# Editing a minibinder against an Aha1 domain protein

The target is an Aha1 domain protein from Microbacteriaceae, and the binder is a 67-residue miniprotein.

Target sequence: MEHQMGTIARSGGQSTITHTRVIKTTPEDLWDAITNPERAARWLGALSVDLVKGGHYELVFDASDPDSRVEGIVLSCTPPRQLVATWSAPEESASRVSVTLSPCDDGTLLELVHAGLQPPASDTGHAAGWHIHLDQLMAGVERNQWQDLWGSFDQVHDAYVLRYTSLQDQ

Starting binder: MGMNTAEWIIRMARYAVAKNPYNDEGLEYIYRLARHKSKTASPEHRAELLALMAQLAAMLEENARRR

Predicted structure:
């Protein structure tokens, strides 16, 4: 089921994507689902991480597509609350991703922020990609339904483009 | 099945061809990304990427003529 859309803020020639989700589990369980390579593989990709400040990570979104690789450095890691890391992917300037987990009445509030995305990288393409990955995470964590939801990419991407086509660089 | 994959790039390229044909900066971005990915993609994805690159190049040439 489609959930709330993330936001895109454009300023200074850069884009910041923010996704906010309330996920019906504990911060500790959600932290494990995000940082444990065995669990991350079920919704995100093949993760190898040295989970400390200054540690290196590598994420391969699809093993059959070896150039789907992203890598970077952990900038901050405060289990089970926050992970901040750089994001280096082919053909784009380095950016940064943070994940923050906060307990709330209905579960755990997850905030994912992908900041510093610069042209030529597509902010709507990344927003839609994160949207689908997070839908997979939620379904897996809440219902133990580890699903491939990429069949909806075109519809999700179109929604972000329609919503953010009129935004201008601030 | 994920960001940075050939499928993700192919779907964004199809969008650009169908829905965003006059945004030269966006077309050039997708072209370069498709070119980069085509070097390592599976034969099936590579064929699609090359076909989309040809369409994008033709669109960029047509847009240049209209200027």
């Amino acid at each position: 089921m489609e959930h709330q859309m993330g936001t895109i803020a454009r300023s200074g020639g850069q884009s910041t994507i923010t996704h906010t989700r309330v996920i019906k589990t504990t911060p500790e369980d959600l932290w494990d689902a995000i940082t444990n390579p065995e669990r991350a593989a079920r919704w995100l990709g093949a993760l190898s991480v040295d989970l400390v400040k200054g540690g290196h990570y590598e994420l391969v979104f699809d093993a059959s597509d070896p150039d789907s690789r992203v890598e970077g450095i952990v900038l901050s890691c405060t289990p089970p609350r926050q992970l901040v890391a750089t994001w280096s992917a082919p053909e784009e300037s380095a950016s940064r991703v943070s994940v923050t987990l906060s307990p709330c009445d209905d579960g755990t509030l997850l905030e994912l922020v992908h900041a510093g995305l610069q042209p030529p990288a597509s902010d709507t393409g990344h927003a839609a990609g994160w949207h689908i990955h997070l839908d997979q995470l939620m379904a897996g964590v809440e219902r133990n339904q580890w699903q491939d939801l990429w069949g909806s990419f075109d519809q999700v991407h179109d929604a972000y483009v329609l919503r953010y086509t009129s935004l201008q660089d601030q | 099945m994920g960001m940075n994959t050939a499928e993700w790039i192919i779907r964004m390229a199809r969008y650009a061809v169908a829905k965003n044909p006059y945004n030269d900066e966006g077309l050039e971005y997708i072209y370069r990304l498709a070119r980069h990915k085509s070097k390592t993609a599976s034969p099936e994805h590579r064929a699609e990427l090359l076909a989309l690159m040809a369409q994008l190049a033709a669109m960029l040439e047509e847009n240049a003529r209209r200027r």

The target's site includes aromatic residues (F61, W130, H133, W150, F153), acidic loops around D65 and E91, and a helix bearing D154, H157, D158 and V161. The binder meets it with an N-terminal loop and two helices. Every structure and binding effect described here comes from computation, not experiment. Edits are to the binder, and each mutant is compared with the parent sequence, the best design so far.

(1) R32->E reverses a charge in helix 2, where arginine only grazes target P120. Predicted affinity decreases sharply. The mutant has no reliable binding mode, perhaps because glutamate is repelled by the target's acidic E91 loop.

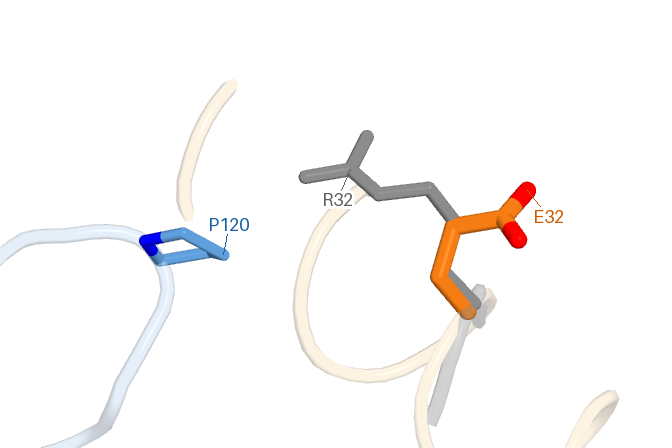
R32->E near target P120, overlaid on the parent's pose, with the old side chain gray, the new one orange and target residues blue. These views use one predicted model apiece and draw its polar contacts as dashes; a bond that most other predictions lack is treated as absent in the text.

(2) E25->R and Y29->F both alter helix 2, where E25 brushes target P119 and Y29 rests against P120, A121 and S122. The pair is predicted to weaken binding greatly. No dependable complex emerges, and the charge reversal cannot be separated from the loss of the hydroxyl.

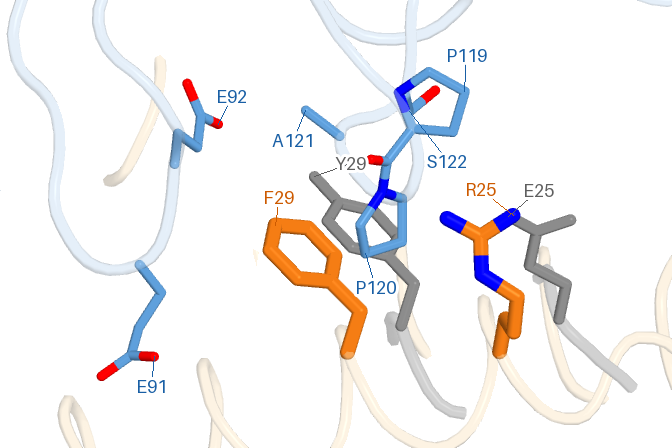
E25->R and Y29->F with target E91, E92 and P119 to S122.

(3) G2->E adds an acidic side chain to the N-terminal loop, where glycine lightly touches target F61, H133 and W150. This mutant ranks far worse. Its placement is uncertain; the loop may need glycine's flexibility, or charge may suit these aromatic surroundings poorly.

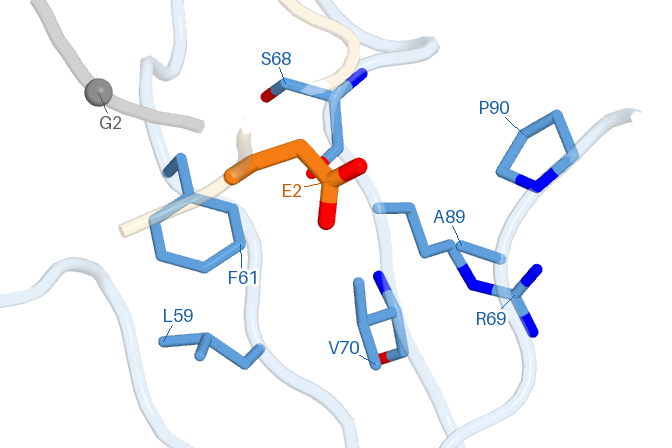
G2->E overlaid on the parent's pose, near target F61, S68, V70 and P90.

(4) M3->W enlarges a loop residue nestled among target F61, W87, H126, G129, W130 and H133. Predicted affinity decreases. Tryptophan keeps part of this pocket but loses W130 and H133, suggesting that its rigid double ring fits less well.

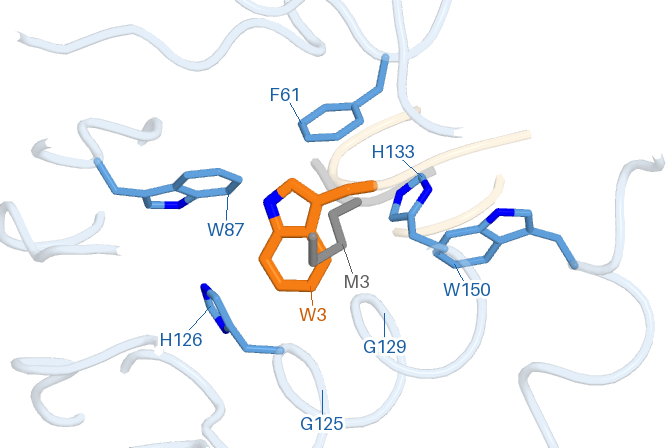
M3->W among target F61, W87, H126, G129 and H133.

(5) W8->Y shrinks a helix 1 residue that lies against target G125, H126, W150 and F153 and hydrogen-bonds to the G125 backbone. The edit is predicted to strengthen binding. Tyrosine retains only W150 and F153, but binder M1 gains a backbone hydrogen bond to target D148, M3 reaches W150, and M12 reaches H157. The smaller ring may let its neighbors settle closer. Y8 enters the parent sequence.

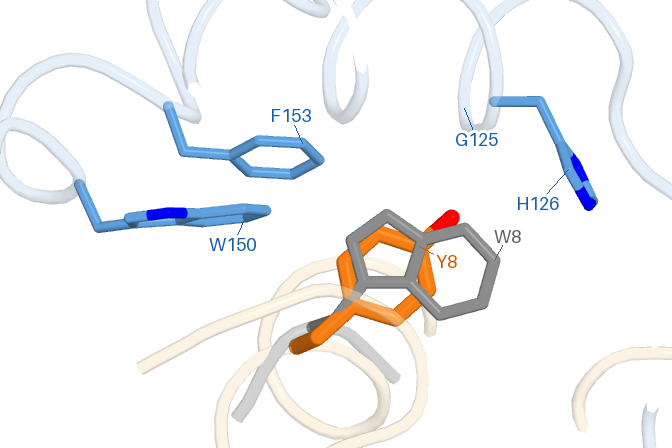
W8->Y beside target G125, H126, W150 and F153.

(6) M12->G removes a helix 1 side chain that contacts target G125, F153 and H157. Predicted affinity decreases steeply, and no credible pose remains. Glycine probably leaves a cavity and destabilizes the helix.

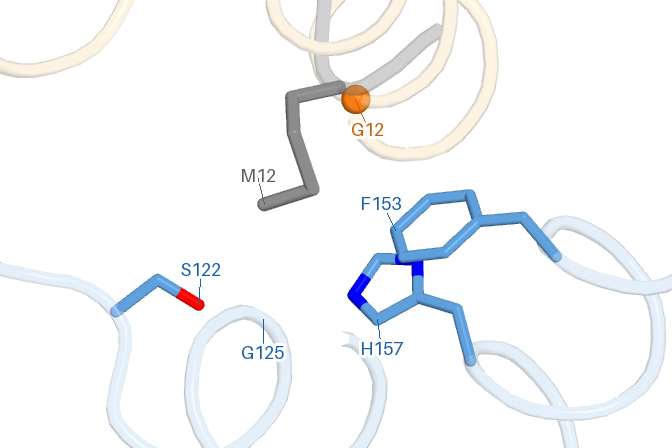
M12->G overlaid on the parent's pose, with target G125, F153 and H157.

(7) Y15->K replaces a helix 1 ring lying against target H157 and V161. The mutant ranks much worse and cannot be placed with confidence. Although acidic residues are nearby, lysine is probably a poor substitute for a broad packing surface.

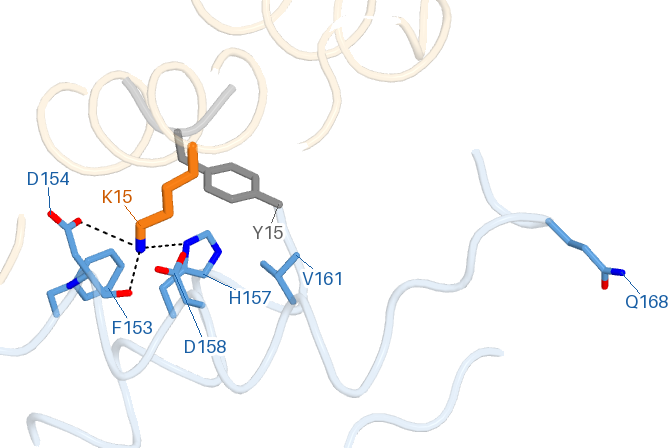
Y15->K near target H157, D158 and V161.

(8) R11->E is paired with E25->Q. In helix 1, R11 contacts target F153 and hydrogen-bonds to the W150 backbone, while E25 skims P119 and P120. Together the edits are predicted to weaken binding severely, leaving the pose unresolved. Repulsion between E11 and target D154 is plausible, but neither edit is tested alone.

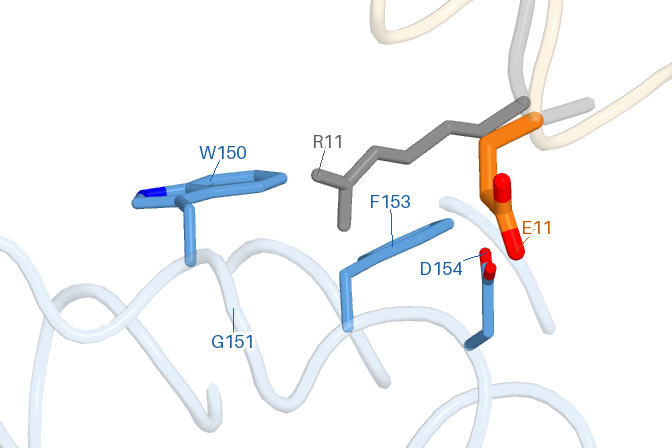
R11->E overlaid on the parent's pose, near target W150, F153 and D154.

(9) M3->F puts a single ring where methionine contacts target F61, W87, G129, W130, H133 and W150. Predicted affinity is essentially unchanged. Phenylalanine trades W150 for H126 and, unlike tryptophan, keeps W130 and H133, so the pocket seems to accept a modest ring. The parent sequence retains M3.

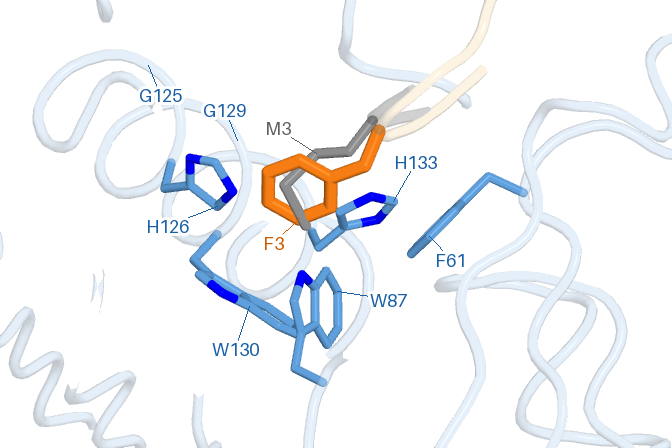
M3->F among target F61, W87, H126, W130 and H133.

(10) K19->L and H36->N change a helix 1 lysine salt-bridged to target D158 and a helix 2 histidine resting against P90. This combination ranks far worse. L19 merely grazes V161 and T165, N36 hydrogen-bonds to E91, and binder M1 loses its backbone hydrogen bonds to D148 and W150. The missing salt bridge may contribute, though either edit could be responsible.

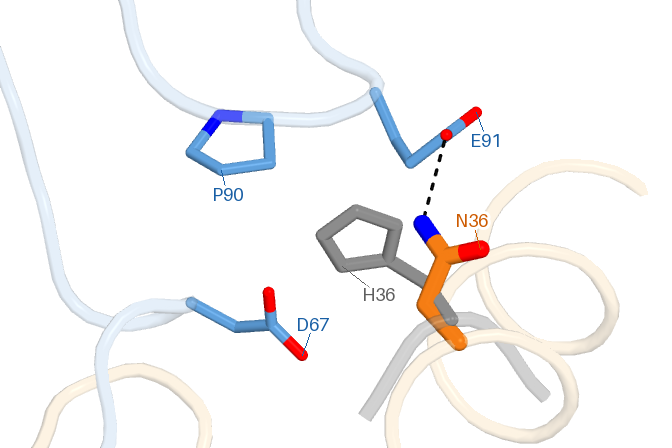
H36->N beside target D67, P90 and E91.

(11) K37->H replaces a helix 2 lysine that forms a salt bridge with target D65 and a hydrogen bond to the D67 backbone. Predicted affinity decreases greatly, with no trustworthy pose. In this parent sequence, shorter and mostly neutral histidine may be unable to hold the acidic loop.

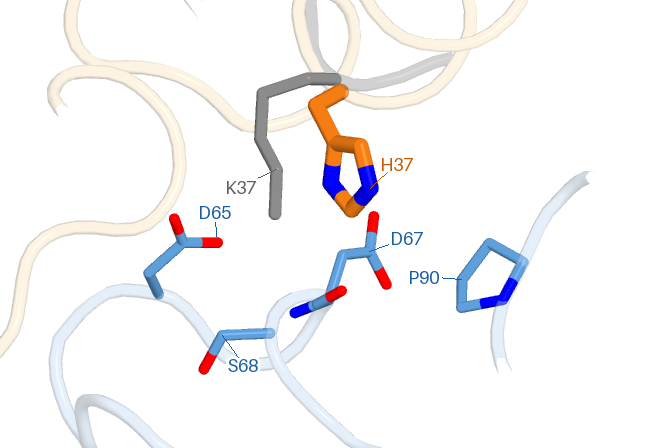
K37->H overlaid on the parent's pose, near target D65 and D67.

(12) Y8->N comes with R32->E. Y8 lies against target W150 and F153, and R32 now forms a salt bridge with E91. The edits are predicted to weaken binding drastically, and the complex is poorly defined. R32->E was already damaging alone, so the cost of removing the ring remains unknown.

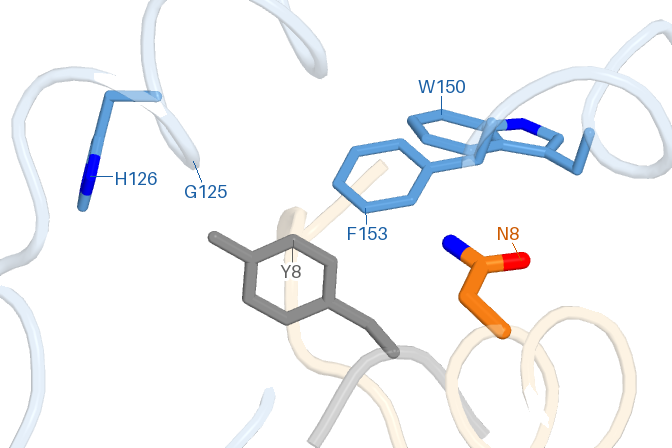
Y8->N near target G125, H126, W150 and F153.

(13) R11->K and T40->V alter the arginine beside target W150 and F153 and a helix 2 threonine hydrogen-bonded to D67. The mutant ranks about level with the parent sequence. K11 keeps F153 and exchanges the W150 hydrogen bond for a salt bridge with D154, while V40 touches D67 without a hydrogen bond. Binder E7 also approaches the like-charged target D62. Gains and losses may cancel, and neither edit is kept.

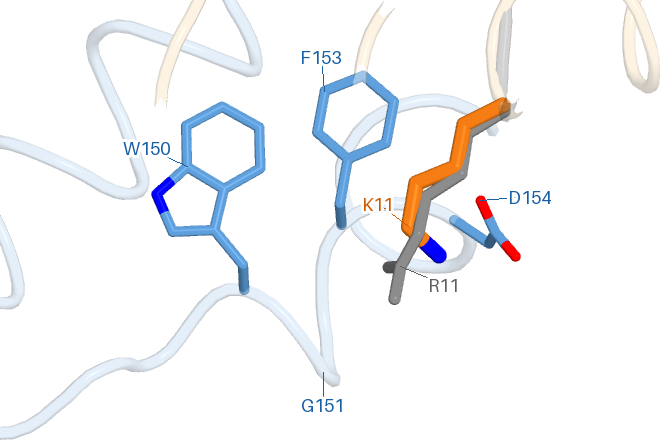
R11->K beside target W150, F153 and D154.

(14) N4->L and M12->L introduce leucines in the loop, where N4 contacts target F61 and S68, and in helix 1, where M12 contacts G125, F153 and H157. Predicted affinity increases. L4 keeps the same partners, whereas L12 retains only F153. Binder Y8 gains a hydrogen bond to the G125 backbone, and Y15 gains one to D158. Better nonpolar packing against F61 or a reseated helix could explain the gain, which belongs to the pair. Both edits are carried forward.

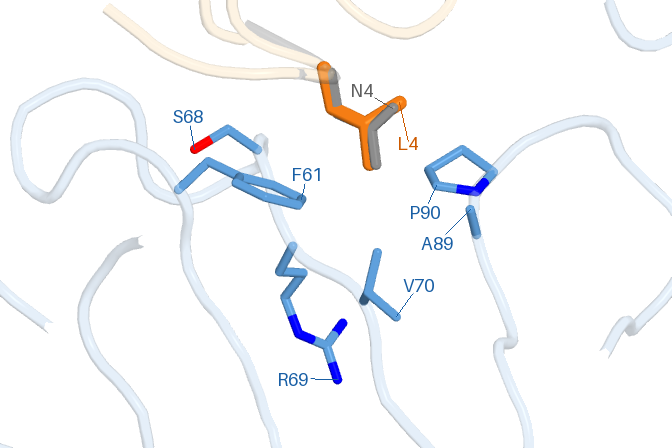
N4->L near target F61, S68, V70 and P90.

(15) P21->V changes a residue between the helices that has no persistent target contact. The substitution is predicted to strengthen binding. Valine reaches target V161, probably extending the hydrophobic interface, and removing proline may also relax the loop. Binder M1, L4 and T5 gain contacts with F153, P90 and D65, respectively, although M1 and R11 lose hydrogen bonds to D148 and W150. V21 joins the parent sequence.

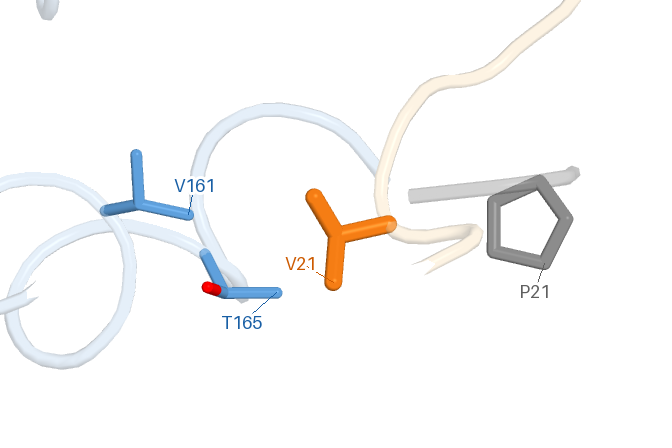
P21->V near target V161 and T165, with the old binder overlaid on the new pose.

(16) L4->R and V21->P replace the leucine against target F61, S68 and P90 and the valine against V161. The mutant ranks worse. R4 gains a salt bridge with E92 and a hydrogen bond to the P90 backbone, but P21 loses V161, and binder T5 leaves D62 and D65. Undoing the previous gain could account for the decline, so arginine's own effect is unclear.

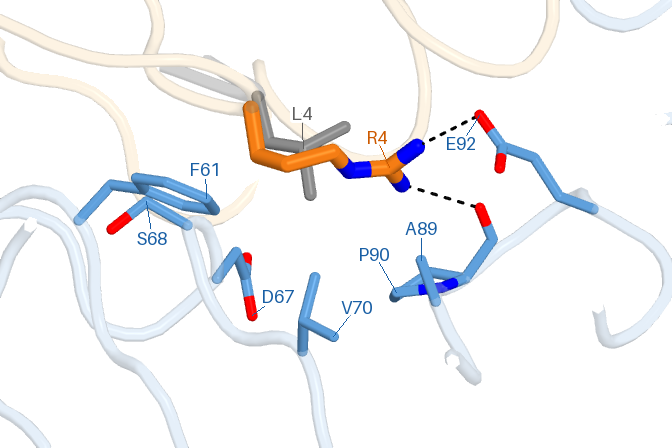
L4->R near target F61, S68, P90 and E92.

(17) K37->H is tried again, with the lysine now salt-bridged to both target D65 and D67. Predicted affinity stays about the same. H37 touches D67 without either bridge, and binder M1 regains its hydrogen bond to D148. The edits adopted since mutant 11 may make lysine dispensable, though the contacts do not settle why. K37 stays in the parent sequence.

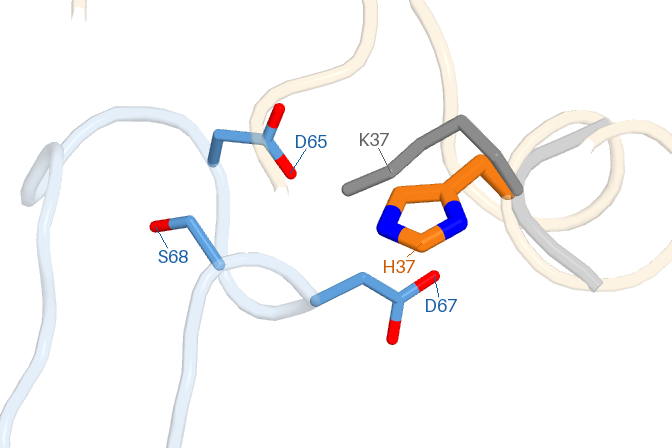
K37->H beside target D65, D67 and S68.

The best design is mutant 15, which carries N4->L, W8->Y, M12->L and P21->V. It ranks far better than the start, and its interface is predicted with confidence.

Final binder: MGMLTAEYIIRLARYAVAKNVYNDEGLEYIYRLARHKSKTASPEHRAELLALMAQLAAMLEENARRR

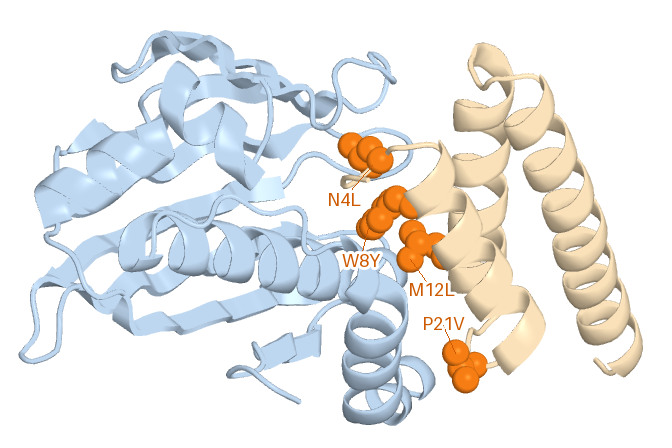
The final complex, with the target pale blue, the binder pale orange and side chains that differ from the start as orange spheres.

For this target, the predictions favor a nonpolar and aromatic core of fitted size. Binder position 3 takes methionine or phenylalanine in the pocket formed by target F61, W130 and H133, and position 8 prefers tyrosine to tryptophan against W150 and F153. Leucines at 4 and 12, favored as a pair, cover F61 and F153. Tyrosine at 15 and valine at 21 cover the surface around H157 and V161.

Around this core, the predictions favor positive residues facing the target's acids: binder position 11 near D154, 32 near E91 and, less certainly, 19 near D158. Lysine at 37, facing D65 and D67, is the safer choice, though its importance depends on the rest of the sequence. They argue against glutamate at 2 or 32 and possibly 11, tryptophan at 3, glycine at 12, lysine at 15 and proline at 21.